# Antibody Fv mutations at the interface with a Myxococcota cupin domain-containing protein

The target is a cupin domain-containing protein from Myxococcota: MQIGHGPPSRRQAMFGGHGEVLVWDLLAGQPAAPFTSVLSCVLEAGGHVGRHVQQRDSEIVVGLTGCGEATVDGRAQPFGPGTVVFLPFRSTLELRNERADAPLRYLIVKATPAASEPKPAPARDDEPPER

The starting Fv has a heavy chain (HC) and a light chain (LC), each numbered sequentially: VH: QVQLQQSDAELVKPGASVKISCKASGYTFTNYNMHWAKQKPEQGLEWIGYIDPRKGSTKYNEKFKGKATLTADKSSSTAYMQLNSLTSEDSAVYFCKREGIDHWGQGTTLTVSS VL: DIQMTQSPASLSVSVGETVTITCRASENLDDYLAWYQQKQGKSPQLLVYAAEYLEDGVPSRFSGSGSGTQYSLKINSLQSEDFGSYYCQHEINNLLTFGGGTRLEIK

Predicted complex (target, then binder):
Amino acid sequence: MQIGHGPPSRRQAMFGGHGEVLVWDLLAGQPAAPFTSVLSCVLEAGGHVGRHVQQRDSEIVVGLTGCGEATVDGRAQPFGPGTVVFLPFRSTLELRNERADAPLRYLIVKATPAASEPKPAPARDDEPPER
Amino acid sequence: QVQLQQSDAELVKPGASVKISCKASGYTFTNYNMHWAKQKPEQGLEWIGYIDPRKGSTKYNEKFKGKATLTADKSSSTAYMQLNSLTSEDSAVYFCKREGIDHWGQGTTLTVSS
Amino acid sequence: DIQMTQSPASLSVSVGETVTITCRASENLDDYLAWYQQKQGKSPQLLVYAAEYLEDGVPSRFSGSGSGTQYSLKINSLQSEDFGSYYCQHEINNLLTFGGGTRLEIK
């Protein structure tokens, strides 16, 4: 798998935004559990990926080049080279390229969300002794 | 815990208007669009439209343009749907639903009787 | 606009049987498909998200499958509490689409 090799998927106005996003699927269907996808993305100059809900996975988004803004659950933060953003399953993401003259490049790593909810903590010292 | 609490059932006459509310709690109201759906007795669900409570912007299913008006009040975390020029065809259960994969209101039954 | 066709529209079955409900879409959904159960007089409740993942608390006798334009919900060894209505649902780009629904009744 190599960033920028082969033809990308081209997507326009993602999630009610504007501009083009180029997407390379670096896993290309290879099994990699618990990871479901590794995507290389380019958001065009001045582009906007509209606010949307993570409907399947948790994500890690890693900035590679450019200058933008990532908004997670309504909290905006700068997004650029070396920025790492965690997106829990069911949270919202919005992404803007703040440059009018350069693309925003980033990676997305998607994984299945955490397993079942934690068990309730014991209310008292009722735990059996260790053996 | 996310909860969507809808207003009580309505019985109204043809030609009237009604305003149905959906009060959200357990999350930041302005971070998610709010959808509305219609369900006639023993029929499926129809999407009416959504509102973005942050901006107040809306989108409607073409079938419901002119029938439904969606608004939101950030200060009370409440979404509203107004239905105008009511007829018996508007008799249904109406749901609010937060965007994403879950969280429905309990439904509001509207009965339009002549 | 995406159209989703759900089948069958209704089904009469006995406790202990296995049921399969299908949802066919006019376009690729990229697995952004959910299944809901609706008990009479109640709101829909999530069973399956992203085509195949069970919501927490949903019994393992439910399973989702499919990809692209064709998806299925399977109920193994049906229980008395499983009777009701079932809907597939898709949401992308702030457009929300429902299947026509399946009413599951006791034979």

All structures and changes in binding described here are computational predictions, and none has been confirmed by measurement.

## HC CDR-H1, CDR-H2 and the LC CDR-L3 edge

HC N31D, in CDR-H1, can be thought of as a predicted downgrade to binding relative to the starting design, which remains the running best. Both residues hydrogen-bond to target R51 through the backbone and rest against target D73. With the contacts unchanged, the likely cost is a new negative charge beside that target aspartate.

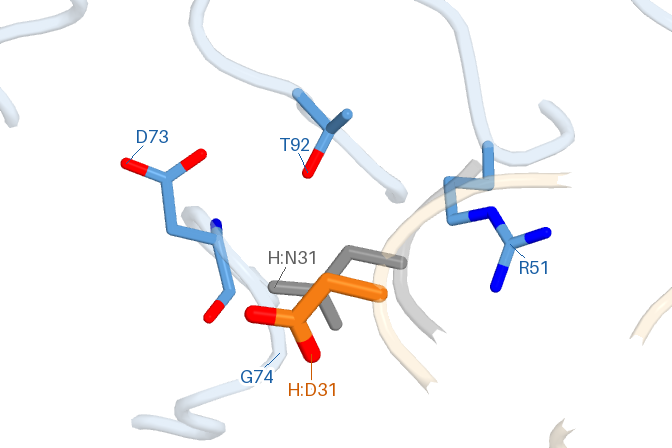
HC N31D, with the old side chain in gray, the new one in orange, and target R51, D73, G74 and T92 in blue. Only one of the repeated predictions is pictured each time, with dashes for its possible hydrogen bonds; the text goes by what most predictions agree on, which may be fewer bonds.

Introducing LC N93S in CDR-L3 gives essentially no shift in predicted binding, and the mutation is not kept. The asparagine only grazes target F15 and G16, and the serine grazes F15 alone, so little seems to be at stake here. Elsewhere, HC I101 loses contact with target R90.

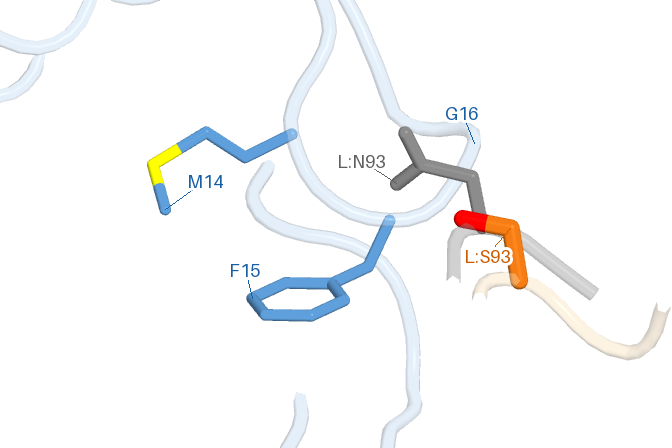
LC N93S beside target M14, F15 and G16.

The expectation is that HC D52Y, in CDR-H2, greatly weakens binding. The aspartate forms a salt bridge with target R51, whereas the tyrosine lies against target H18 and hydrogen-bonds to it. The Fv shifts, losing the HC T30 backbone hydrogen bond to target R51 and the HC R54 salt bridge to target E94, although HC R54 also escapes the like charge of target R51. The bulky ring probably does not fit the original arrangement.

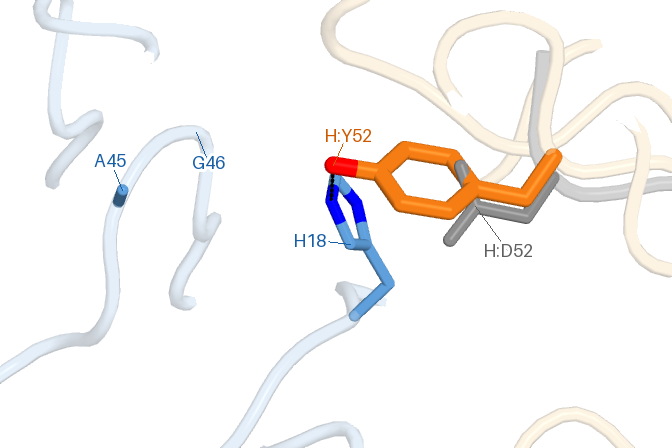
HC D52Y near target H18, A45 and G46, with the old binder laid onto the new pose.

HC Y32D with HC D52S is best read as a downgrade to modelled binding. In CDR-H1, HC Y32 covers target V53 and T92 and hydrogen-bonds to the backbone of target R90. The mutant docks differently, with HC D32 forming a salt bridge to target R96, while HC S52 gives up the bridge to target R51 and finds no lasting partner. The new ion pair apparently does not repay what is lost, but the effects of the mutations cannot be separated.

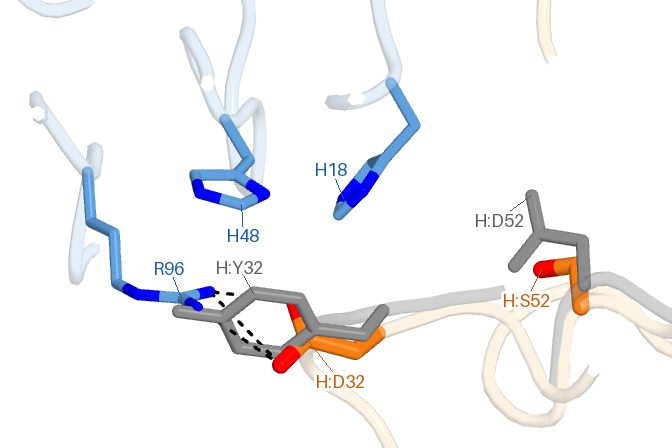
HC Y32D and HC D52S with target H18, H48 and R96, the old binder overlaid on the new pose.

## The LC framework and the CDR3 loops

Combining LC Y49D in the framework with LC N94L in CDR-L3 produces a steep decline in predicted binding. Beforehand, LC Y49 lies against target F89, and LC N94 has no stable target contact. The mutant cannot be placed reliably, so its contacts are unknown. Putting a carboxylate beside a phenyl ring is a plausible cause, though the leucine may contribute.

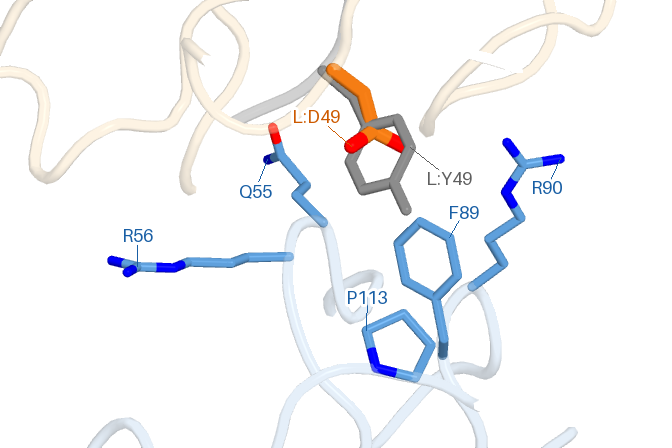
LC Y49D laid onto the earlier pose, with target Q55, R56, F89, R90 and P113.

The prediction is that HC N31W with HC E99Y weakens binding severely. In the running best, HC E99 of CDR-H3 forms a salt bridge with target R51 and touches target V53, while the HC N31 backbone engages the same arginine. No dependable complex emerges for the mutant. Large rings may crowd this site just as it loses a complementary charge.

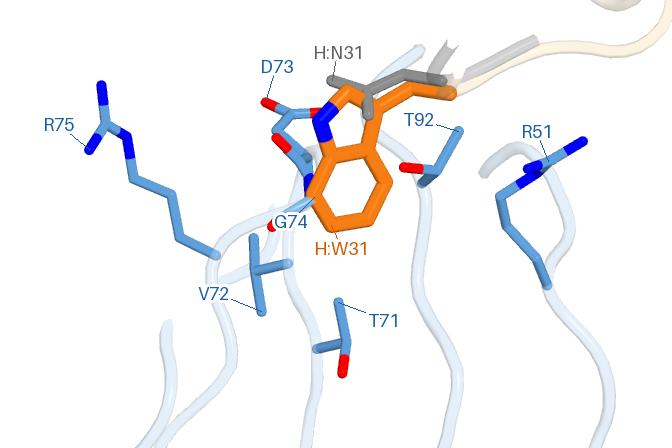
HC N31W overlaid on the earlier pose, near target R51, D73, G74 and T92.

HC N31D paired with HC I101K amounts to a large predicted downgrade, and the starting design is still the running best. HC I101, in CDR-H3, nestles among target Q55, F89 and R90, but the mutant's placement is too uncertain to assign contacts. Because HC N31D alone is less damaging, the lysine probably adds a penalty, perhaps by bringing positive charge to the nonpolar surface next to target R90.

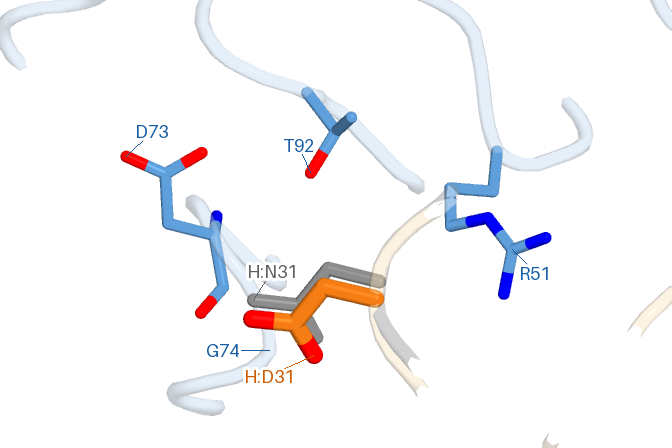
HC N31D from the paired mutant, laid onto the earlier pose with target R51, D73, G74 and T92.

## HC CDR-H1 around target R51, and the LC flank

Introducing HC N31P brings an improvement in predicted binding, and this design becomes the running best. Proline keeps the backbone hydrogen bond to target R51 and the contact with target D73, and also meets target G74 and T92. Its compact, uncharged ring seems to fit this surface and may stiffen the loop. The HC T30 hydrogen bond and HC D52 salt bridge to target R51 both disappear, suggesting that neither is indispensable.

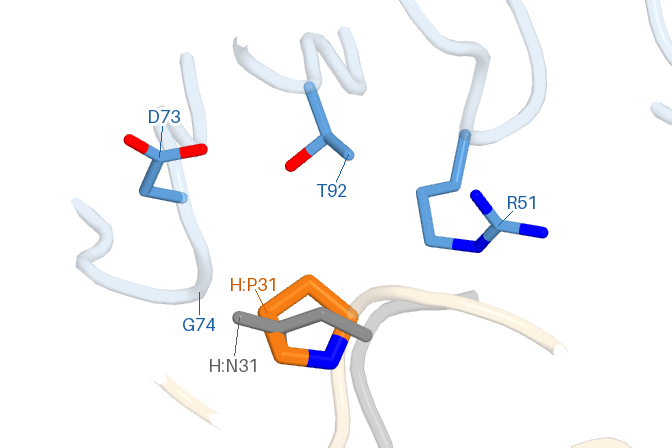
HC N31P with target R51, D73, G74 and T92.

On this proline background, HC N33M with LC N93Y is expected to leave binding about unchanged, and neither is carried forward. In CDR-H1, methionine replaces a hydrogen bond to target R51 with a packing contact. The tyrosine sits more fully against target F15 than the asparagine does, and LC N94 gains a hydrogen bond to target R51. These changes may offset one another or may each matter little.

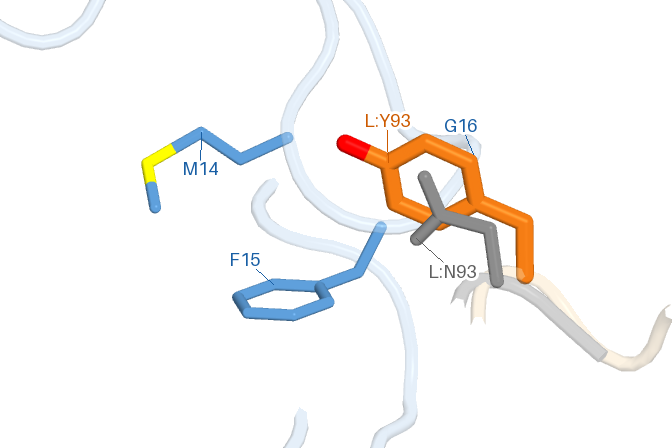
LC N93Y beside target M14, F15 and G16.

LC Y49T can be regarded as a major downgrade to computed binding. The tyrosine's contact with target F89 is lost, and the short threonine makes no persistent contact of its own. The Fv shifts, and a new salt bridge from HC D102 to target R90 does not rescue it. This single mutation supports the inference that the framework tyrosine helps hold the Fv in place through ring-to-ring contact.

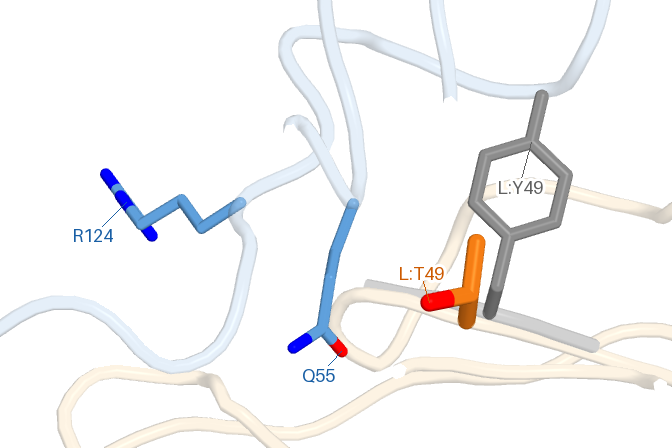
LC Y49T with target Q55 and R124, the old binder laid onto the new pose.

Introducing HC N33Y yields no appreciable shift in modelled binding, so the asparagine stays. Its hydrogen bond to target R51 gives way to a ring lying against that arginine. As with methionine, packing appears to be a fair substitute for the polar contact.

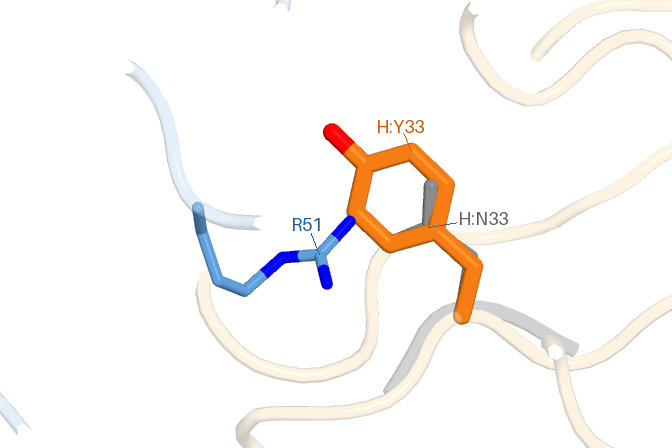
HC N33Y next to target R51.

## LC CDR-L1, CDR-L2 and HC CDR-H3

The calculation suggests that LC A50I, in CDR-L2, sharply weakens binding. The alanine sits directly against target R56, and with isoleucine the Fv finds no well-defined position. There is probably room here for a methyl group but not for a larger, branched side chain.

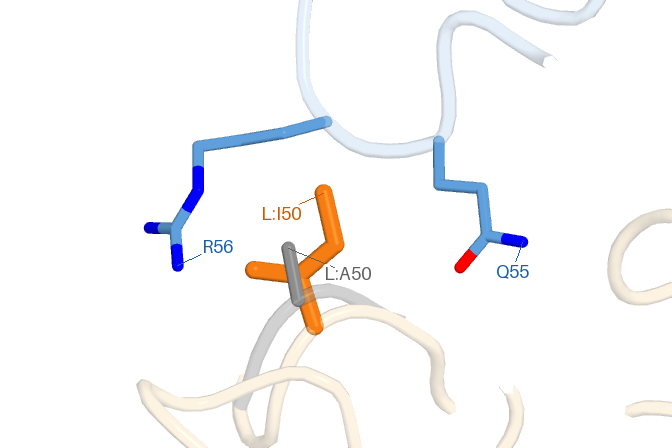
LC A50I with target Q55 and R56.

HC E99R together with LC D56G represents a severe predicted downgrade to binding. The mutations remove the glutamate that pairs with target R51 and touches target V53, along with a CDR-L2 aspartate that contacts and hydrogen-bonds to target S116. The resulting complex is too uncertain to interpret. Repulsion between the new arginine and target R51 is a reasonable explanation, although the glycine's share is unresolved.

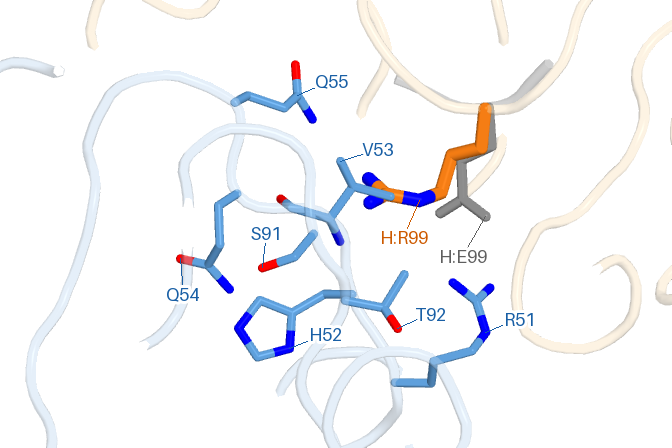
HC E99R overlaid on the earlier pose, with target residues including R51, V53, Q55 and T92.

Placing LC D30K in CDR-L1 gives no clear shift in predicted binding, and it is not retained. The aspartate only brushes target R56, and the lysine has no regular partner. LC D56 also loses its hydrogen bond to target S116. Charge reversal is presumably tolerated because this position lies at the rim of the interface.

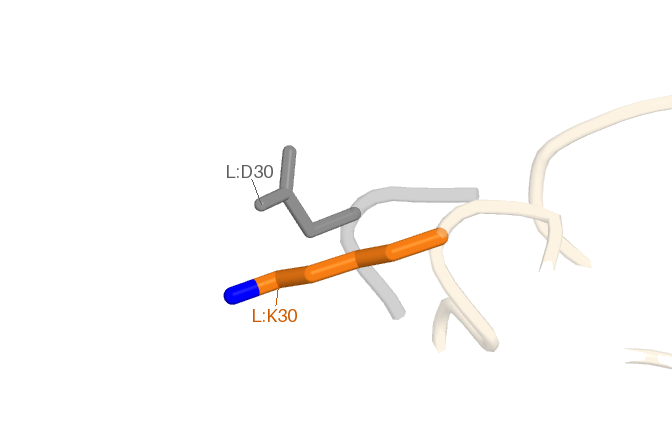
LC D30K, with no target residue close enough to be drawn.

HC P31Q with HC H103K is expected to weaken binding greatly. Glutamine preserves the backbone hydrogen bond to target R51 and the contacts with target D73 and G74, but loses target T92. Neither residue at HC position 103, in CDR-H3, touches the target consistently, yet the Fv shifts and HC I101 parts from target Q55 and F89. Losing the proline may matter, as may an indirect effect of the lysine, but the local contacts do not explain so large a drop.

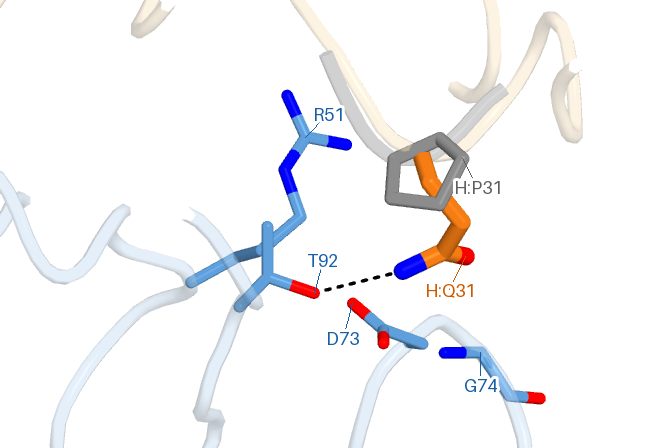
HC P31Q with target R51, D73, G74 and T92.

HC I101Y with LC Y53N can be thought of as an upgrade to predicted binding, and both mutations join the running best. HC Y101 keeps the isoleucine's contact with target Q55 but not those with target F89 and R90. In CDR-L2, LC N53 gives up the tyrosine's contact with target T112 and makes no lasting replacement, while LC Y32 leaves target Q55. Meanwhile, HC D102 settles against target R90 and forms a salt bridge. That pairing may contribute, but it also arises in the poorly performing LC Y49T design, and neither mutation can be credited alone.

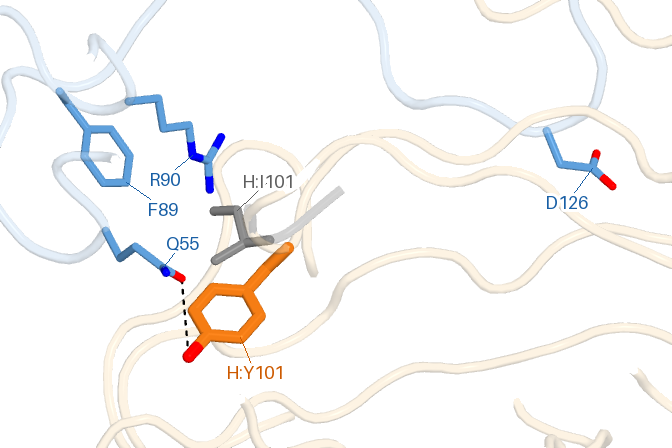
HC I101Y with target Q55, F89, R90 and D126.

## The interface as a whole

The best design overall carries HC N31P, HC I101Y and LC Y53N. It is predicted to bind better than the starting Fv, and its interface is modelled with confidence.

Its sequence is: VH: QVQLQQSDAELVKPGASVKISCKASGYTFTPYNMHWAKQKPEQGLEWIGYIDPRKGSTKYNEKFKGKATLTADKSSSTAYMQLNSLTSEDSAVYFCKREGYDHWGQGTTLTVSS VL: DIQMTQSPASLSVSVGETVTITCRASENLDDYLAWYQQKQGKSPQLLVYAAENLEDGVPSRFSGSGSGTQYSLKINSLQSEDFGSYYCQHEINNLLTFGGGTRLEIK

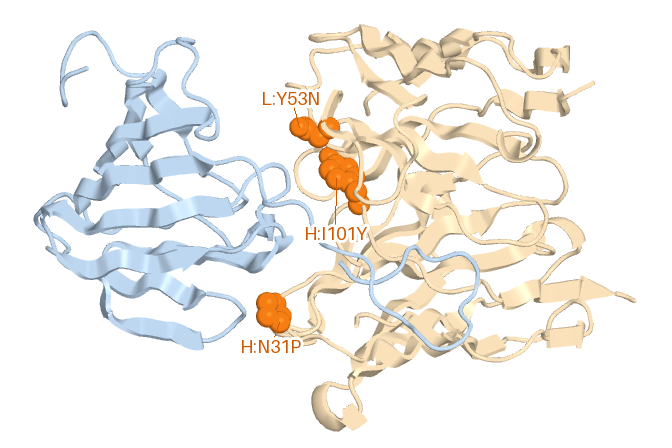
The final complex, with the target in pale blue, the binder in pale orange, and side chains that differ from the start as orange spheres.

The predictions favor complementary charges at the main contacts: HC E99 against target R51, HC D102 and LC E55 against target R90, and HC R54 against target E94. They also favor proline at HC 31, fitted to target D73, G74 and T92, and aromatic rings at HC 32, over target V53 and T92, and at LC 49, against target F89. Tyrosine at HC 101 is favored in combination with asparagine at LC 53. HC 33 can meet target R51 through either a hydrogen bond or packing, and the peripheral LC 30 and LC 93 tolerate the substitutions tried without benefit.

The predictions disfavor an acid at HC 31 beside target D73, added bulk at LC 50 or HC 52, and a small polar replacement for LC Y49. On the less direct evidence of paired mutations, they also argue against replacing HC Y32 or HC E99, and against lysine at HC 101.